The starting design was a 92-residue minibinder that lay with its third and fourth helices against the target, a predicted PIN-domain nuclease from Thermoflexus hugenholtzii.

Target sequence: MRFLLNMNMPRSLSKHLQDKGYSCRHAGDIGLSHAEDWQIIEEARRQEEIILTHDLDYGRLLAFTRQSSPSIIIFRTRRSQPDQIFQKLIDILPQVEEYLRRGSIIVVEDQIIRIRRLPFDEPRR

Starting design: MREFMRRLREILLKMRDALKKGDDKAFDKAFKEMQDFADEVEKILEELGIEDPILEFFVDLVKFMAEKGYSRESVFQNSLIFYRNVEKELAQ

Computed backbone of the complex, before any changes:
């Protein structure tokens, strides 16, 4: 699996993922520090990367524009230290791998994960 | 749906032309036209009790972009992406 972290994600998370053998890029390291949301989405799609973010707006934009990729993981946990995000991601990956492969938005909360396949069937949820 | 796509395409062409000319006032006028169109669509859906996901997505997209304050280029590109994806869906 390949990951792209947007600007609101810590760079140290990139290192944790790379140490586990994942491909991981950070928007700030690839000249996308000032990129608009549609540009981040397009880059991740082109490179077949999963977007990691805290920003629900990426999910909303993908839904509203009727896109089927890329997959996005949105972290909405109360504790957002890099190690905690990393551990949560590693814990859930086996469960969600096929959803990520097929195009999904995954919202990770403290006690649950919410999975919606792309493209969305209904916008007002 | 054919009329919806035709009207949306017309607005997108105005936005594209405004961007090519660097005409910010023309772009803003076209985006206001898109917002008014979304309001019209929303009213029709409510008055007729129609559930149409494509039209609902359009309304939600336009409101979202207006609230976020996206750049003119982003407004155009997100709207074009929506149009093209719907066009592909209808062609199936």
């Amino acid at each position: 699996m390949r990951f792209l972290l947007n600007m609101n994600m810590p760079r140290s998370l990139s290192k944790h993922l790379q140490d586990k053998g994942y491909s991981c890029r950070h928007a700030g390291d690839i000249g996308l520090s000032h990129a608009e949301d549609w540009q981040i989405i397009e880059e991740a799609r082109r490179q077949e990367e999963i977007i990691l973010t805290h920003d629900l707006d990426y999910g909303r934009l993908l839904a509203f524009t009727r896109q089927s990729s890329p997959s996005i993981i949105i972290f909405r946990t109360r504790r957002s230290q890099p190690d905690q995000i990393f551990q949560k991601l590693i814990d859930i990956l086996p469960q969600v791998e096929e959803y990520l492969r097929r195009g999904s938005i995954i919202v990770v909360e403290d006690q649950i994960i919410r999975i919606r396949r792309l493209p969305f069937d209904e916008p007002r949820r | 749906m054919r009329e919806f796509m035709r009207r949306l395409r017309e607005i997108l062409l105005k936005m594209r032309d405004a961007l090519k000319k660097g005409d910010d006032k023309a772009f803003d006028k076209a985006f206001k036209e898109m917002q008014d169109f979304a309001d019209e669509v929303e009213k029709i859906l409510e008055e007729l009790g129609i559930e149409d996901p494509i039209l609902e997505f359009f309304v939600d997209l336009v409101k979202f972009m207006a609230e976020k304050g996206y750049s003119r280029e982003s407004v155009f590109q997100n709207s074009l992406i929506f149009y093209r994806n719907v066009e592909k869906e209808l062609a199936q």

The binder's L61, F64, N78 and F82 covered a helical patch that included the target's L61, F64 and T65. On one flank, the binder's Y70, S71 and S74 hydrogen-bonded to the target's E36–W38 stretch. On the other, the binder's F57, N85 and E89 met the target's loop residue R66. All structures were computed, and every gain, loss or tie in binding was likewise calculated, not measured. Swaps always refer to the binder, and each trial was built on the best design so far, the current lead.

Trial 1 made the swap E67K in helix 3, where the glutamate had no lasting contact with the target. The variant was predicted to bind just like the starting design, which remained the lead. The lysine found no partner either, probably explaining why the charge reversal mattered so little.

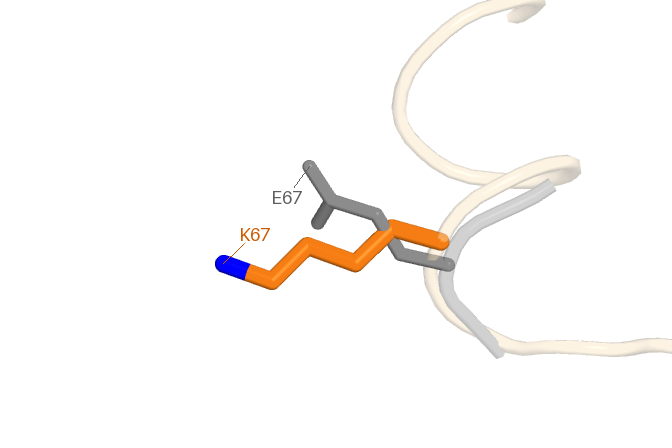
E67K, with no target residue near enough to draw; close-ups show old side chains in gray, new ones in orange and target residues in blue. Throughout, dashed lines are the polar contacts of just the one model drawn; the text follows the consensus of the predictions, so the two can differ.

Trial 2 combined P53R in helix 3 with S71Y in the following loop. The proline had grazed the target's D121 and P123, and the serine had hydrogen-bonded to its E36. Predicted binding was worse than that of the current lead, and both swaps were dropped. The variant could not be placed reliably. Losing the serine's bond or the proline's rigidity might have been responsible.

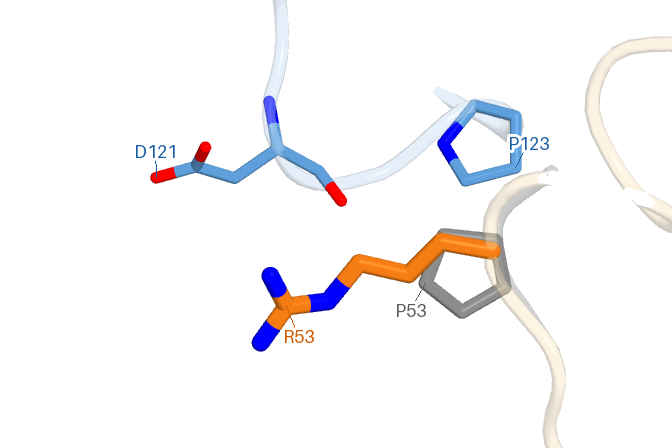
P53R beside the target's D121 and P123.

Trial 3 paired I50E, at a loop position free of target contacts, with F57D in helix 3. The phenylalanine had rested against the target's A63, F64, R66 and F120–P123. When these swaps were modeled, the complex was stabilized, and the variant became the current lead. The new aspartate still touched the target's F64 and R66 and formed salt bridges with its R66 and R124. The binder's E50 stayed clear, and its E56 left the target's P123. Charge pairing plausibly suited this arginine-flanked site better than a broad aromatic contact, although F57D was not tested alone.

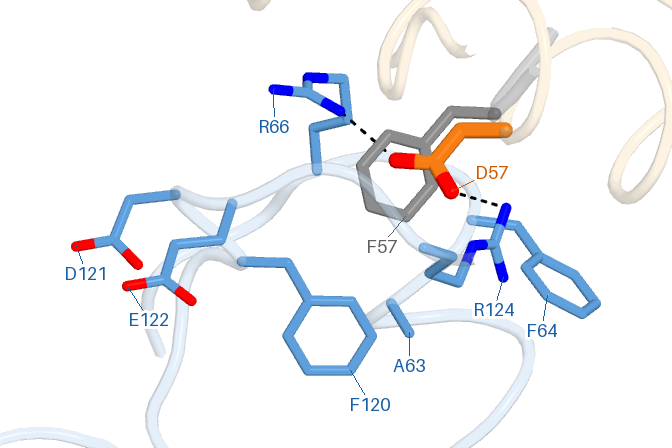
F57D among the target's A63, F64, R66, F120, D121, E122 and R124.

Trial 4 introduced E56I, N78G and E89D. The binder's E56 had made a backbone hydrogen bond with the target's R124, while in helix 4 its N78 had leaned on the target's L61 and its E89 had formed a salt bridge with the target's R66. With these in place, the binder was predicted to underperform the current lead, and they were discarded. All three interactions gave way to glancing contacts, though the binder's S71 gained a backbone bond to the target's E36. Aspartate may have been too short to pair with the arginine, and glycine may have loosened the helix as well as the packing.

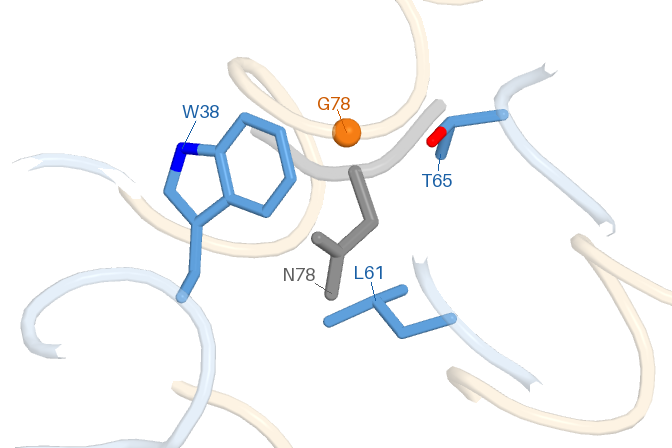
N78G near the target's W38, L61 and T65.

Trial 5 tested L61V alone. This helix 3 leucine had nestled against the target's F64 and T65. The binder ended up binding worse in the prediction, so leucine stayed. Valine kept the contact with the target's F64 but lost T65, suggesting that the shorter side chain could not span the patch.

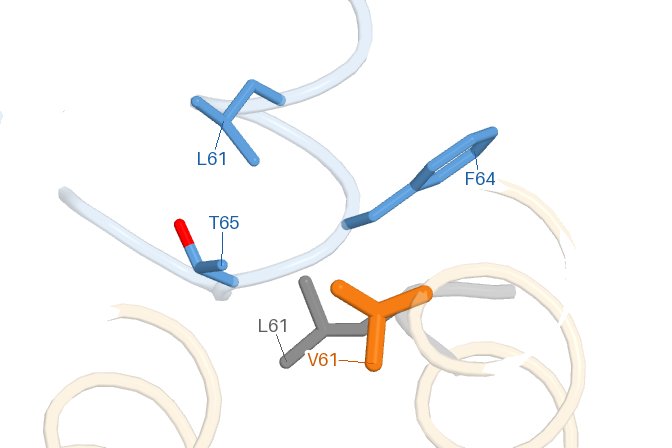
L61V facing the target's L61, F64 and T65.

Trial 6 made the swap S74F in helix 4, where the serine had hydrogen-bonded to the target's E36 and W38. The variant was expected to show far weaker binding than the current lead and was set aside. The ring pressed against the target's E36, W38 and L61, and the binder's N78 gained contact with that tryptophan. However, the binder's Y70 lost its bond to the target's D37, and its K68 stopped packing against the target's D57. The bulky ring probably displaced its neighbors in a tight space.

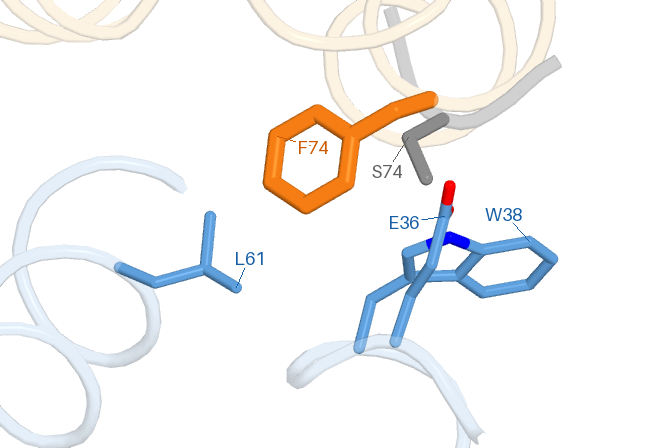
S74F with the target's E36, W38 and L61.

Trial 7 brought together E51D, L55R and I81L. The loop glutamate had brushed the target's P123, the helix 3 leucine had made no steady contact, and the helix 4 isoleucine had lain against the target's Q67. The variant was predicted to bind about as tightly as the current lead, and the swaps were not kept. The binder's D51 and R55 stayed off the target, while its L81 touched the target's T65 as well as Q67. A similarly sized aliphatic residue apparently served much the same purpose.

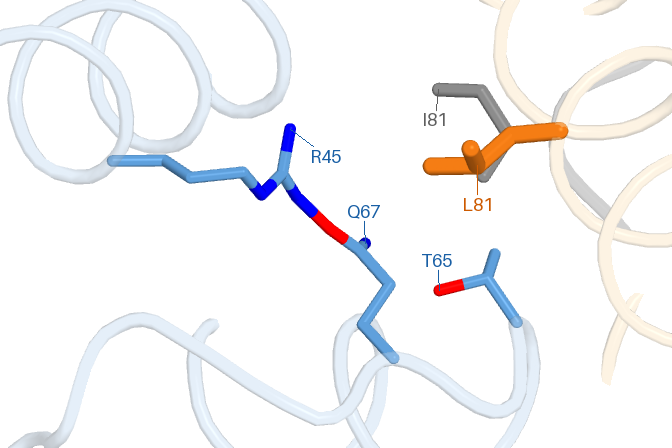
I81L near the target's R45, T65 and Q67.

Trial 8 combined D60V and L61F in helix 3. The aspartate had touched the target's F64 and formed a salt bridge with its R124, and the leucine had contacted its F64 and T65. Computed binding was far worse than that of the current lead, which was retained. No trustworthy docking arrangement emerged. Removing a charge pair and crowding the central patch were both possible causes.

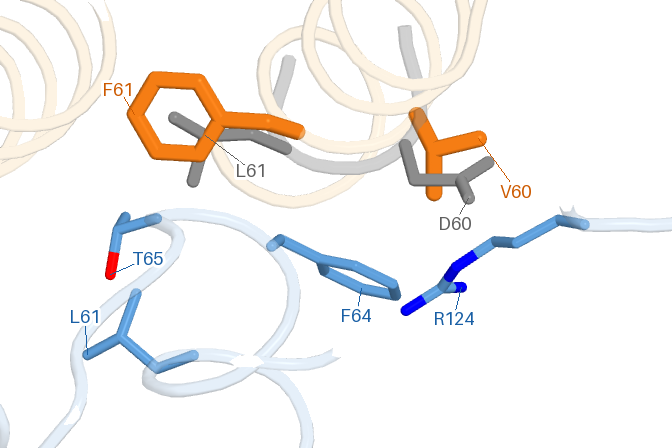
L61F and D60V with the target's L61, F64, T65 and R124.

Trial 9 tested N85S alone. This helix 4 asparagine had hydrogen-bonded to the backbone of the target's T65 and R66 and rested against the arginine. When the swap was modeled, the complex was destabilized, so asparagine was kept. Serine only skimmed the target's T65, R66 and Q67. Though polar, it was probably too short to make the backbone bonds that the amide had supplied.

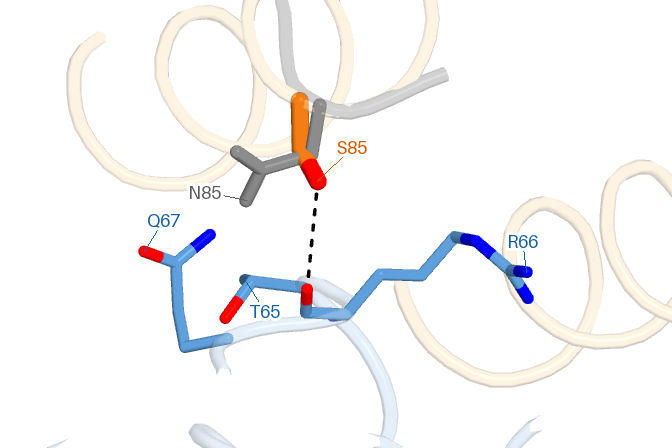
N85S beside the target's T65, R66 and Q67.

Trial 10 introduced K20E, Y70S and S74A. The helix 1 lysine had made no contact, the loop tyrosine had hydrogen-bonded to the target's D37, and the serine had bonded to its E36 and W38. With these in place, the binder was predicted to outbind the current lead, and all three were carried forward. The binder's E20 and S70 had no steady partners, its A74 lightly touched the target's E36 and W38, and its K68 no longer packed against the target's D57. These losses did not explain the gain. Alanine is small and favors helices, so it may have fitted where phenylalanine had not, but its contribution was not isolated.

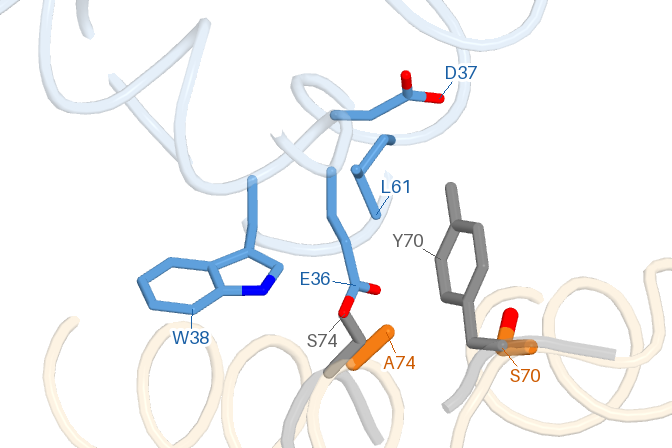
S74A and Y70S near the target's E36, D37, W38 and L61.

Trial 11 made the swaps I54L, L61R and E89R. The helix 3 isoleucine had leaned on the target's R66, the leucine had met its F64 and T65, and the glutamate had paired with its R66. The binder ended up with far worse predicted binding, and the lead was unchanged. Its position on the target was uncertain. One new arginine presumably brought charge into a nonpolar contact, while the other replaced attraction to the target's R66 with repulsion.

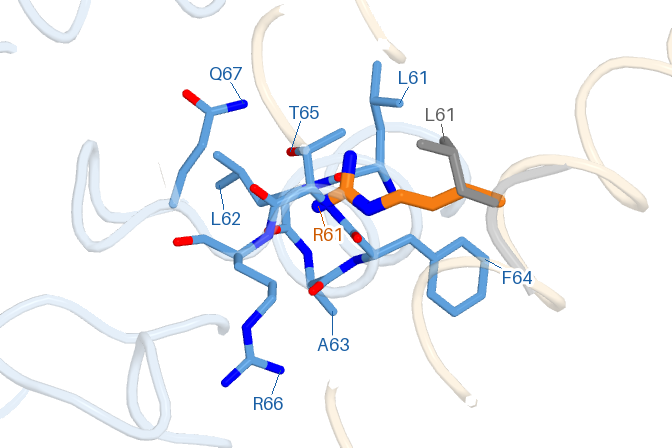
L61R, overlaid on the earlier design's pose, with the target's L61 through Q67.

Trial 12 combined I54R, F64L and E89H. The isoleucine and glutamate had both engaged the target's R66, and the binder's F64, in helix 3, had lain across the target's D57, R60 and F64. The variant was expected to bind far more weakly than the current lead and was dropped. The binder's R54 still touched the target's R66, placing like charges together, and its L64 contacted the target's R60, L61 and F64. Its H89 gave up the salt bridge, instead touching the target's D121 and E122 and bonding to the latter's backbone. The binder's K68 also regained packing against the target's D57. Poorer charge pairing or the missing aromatic ring may have outweighed these additions.

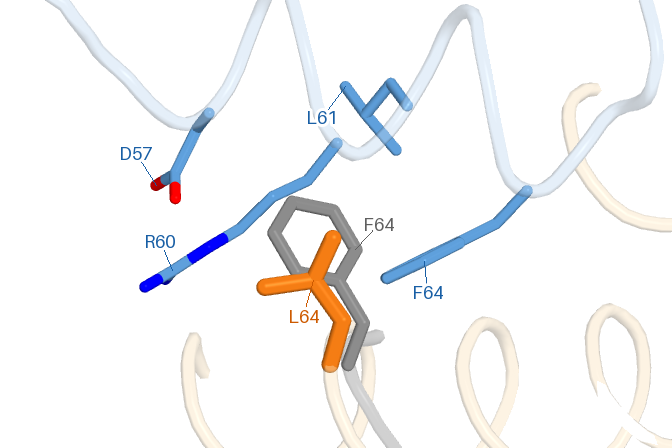
F64L among the target's D57, R60, L61 and F64.

Trial 13 paired D60E with L61F. In the current lead, the aspartate had contacted the target's F64, and the leucine its F64 and T65. The variant was predicted to bind far more loosely, and neither swap was adopted. Both new residues kept the same partners, and the binder's E67 even gained a salt bridge with the target's R60, so the contacts did not account for the loss. Since trial 8 also contained L61F, a poorly fitting ring was a reasonable suspect, though position 60 changed both times.

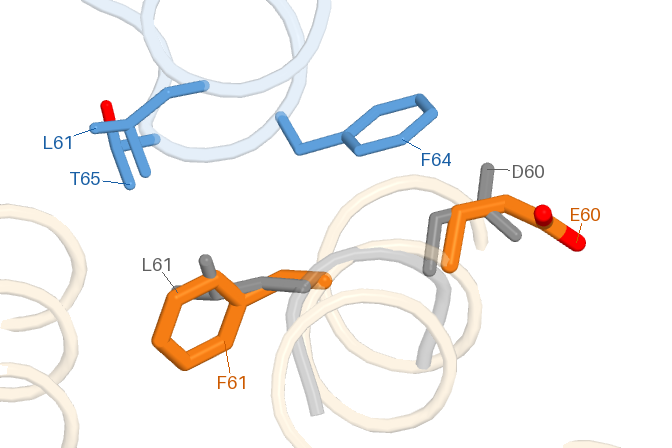
L61F and D60E facing the target's L61, F64 and T65.

Trial 14 introduced D57E, E73K and N85D. The aspartate had touched the target's F64 and paired with its R66, the helix 4 glutamate had grazed its E36 and W38, and the asparagine had bonded to its T65 backbone and touched its R66. Predicted binding was far worse than that of the current lead, and the swaps were discarded. The model gave no dependable placement. Aspartate at 85 cannot donate a hydrogen bond as asparagine does, and the longer acid at 57 may have fitted poorly.

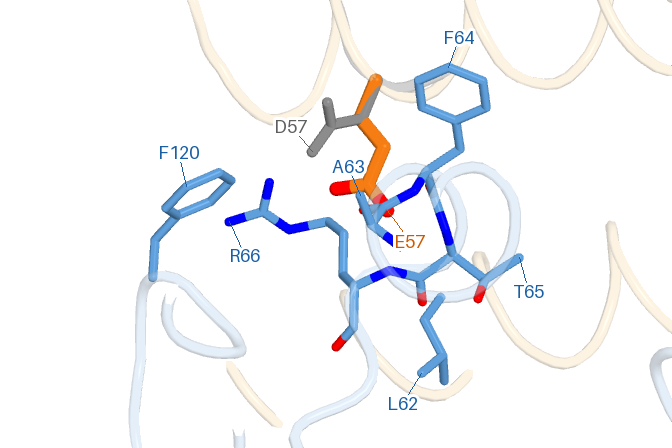
D57E, overlaid on the earlier design's pose, with the target's L62 through R66 and F120.

Trial 15 changed helix 4 with E73H, N78V and I81H. The old residues had, respectively, brushed the target's E36 and W38, rested on its L61 and contacted its Q67. When these swaps were modeled, the complex was greatly destabilized, and the lead stood. The binding geometry was unresolved, but a branched valine and a polar ring could each have disturbed this face of the helix.

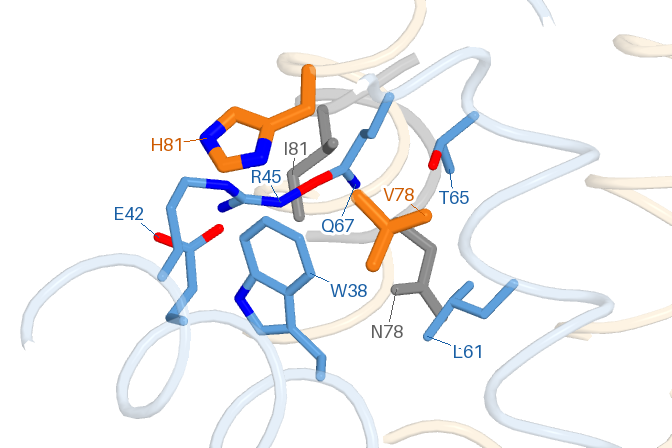
I81H and N78V with the target's W38, E42, R45, L61, T65 and Q67.

Trial 16 tested I44K alone, at a helix 2 position with no steady target contact. With it in place, the binder was predicted to outbind the current lead, and the variant took over. The lysine did not engage the target either, so no direct contact explained the gain. An effect on the binder's own fold or surface charge was possible.

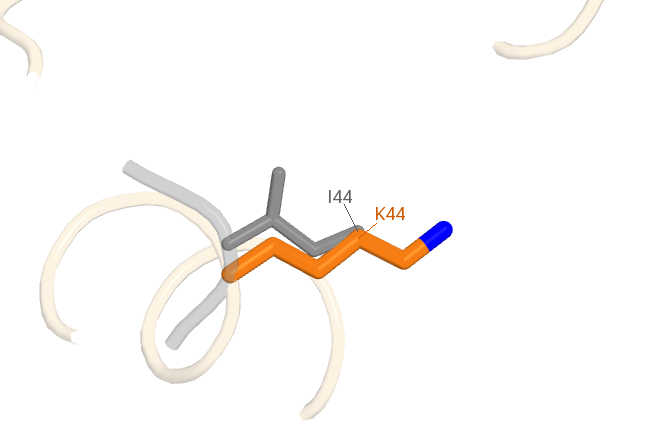
I44K, with no target residue close enough to be drawn.

Trial 17 combined D60Y, Q77I and V86Q. The aspartate had touched the target's F64, while in helix 4 the glutamine had lain against its W38 and the valine had grazed its R66. The binder ended up with far worse computed binding, and the swaps were not kept. It could not be positioned with confidence, leaving the cause open, although tyrosine might have crowded the target's F64.

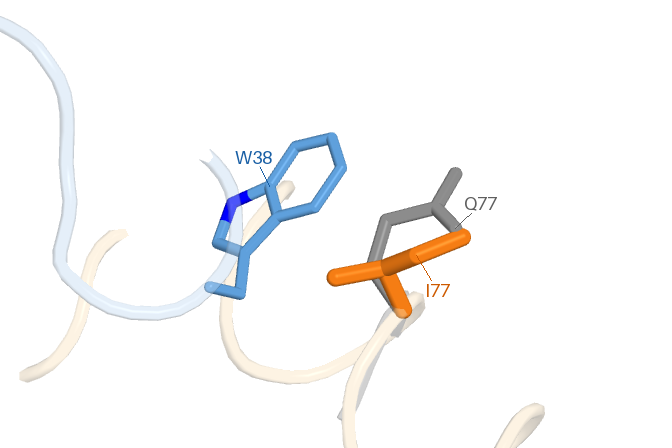
Q77I, overlaid on the earlier design's pose, beside the target's W38.

The best design overall came from trial 16 and carried K20E, I44K, I50E, F57D, Y70S and S74A. It was predicted to bind far better than the starting design, with a confidently modeled interface.

Final design: MREFMRRLREILLKMRDALEKGDDKAFDKAFKEMQDFADEVEKKLEELGEEDPILEDFVDLVKFMAEKGSSREAVFQNSLIFYRNVEKELAQ

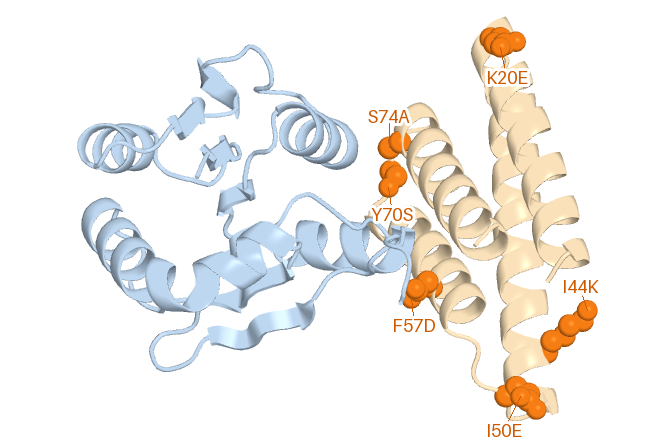
The whole final complex, with the target in pale blue, the binder in pale orange and side chains that differ from the start as orange spheres.

The predictions favored a binder that covered the target's helical L61, F64 and T65 with well-fitted, largely nonpolar side chains: leucine at 61 and phenylalanines at 64 and 82, supported by D60 and N78. Valine at binder position 61 lowered predicted binding on its own, and every combination placing phenylalanine or arginine there, or altering binder position 60, 64 or 78, also fared worse.

Around the target's R66, the predictions favored acids at binder positions 57 and 89, isoleucine at 54, and an asparagine at 85 long enough to bond to the target's backbone. Variants that shortened these polar side chains or brought positive charge beside that arginine lost predicted binding. In the final model, the binder's K68 paired with the target's D37 and D57, and its K88 with the target's D121, although its E89 also lay near that like-charged aspartate.

Near the target's E36 and W38, the favored arrangement was a small residue at binder position 74, with S71 supplying a hydrogen bond and Q77 resting on the tryptophan. Either isoleucine or leucine appeared acceptable at binder position 81, beside the target's Q67. Overall, the predictions favored matched size and charge, and argued against adding bulk at binder position 74 or the central patch merely to gain contacts.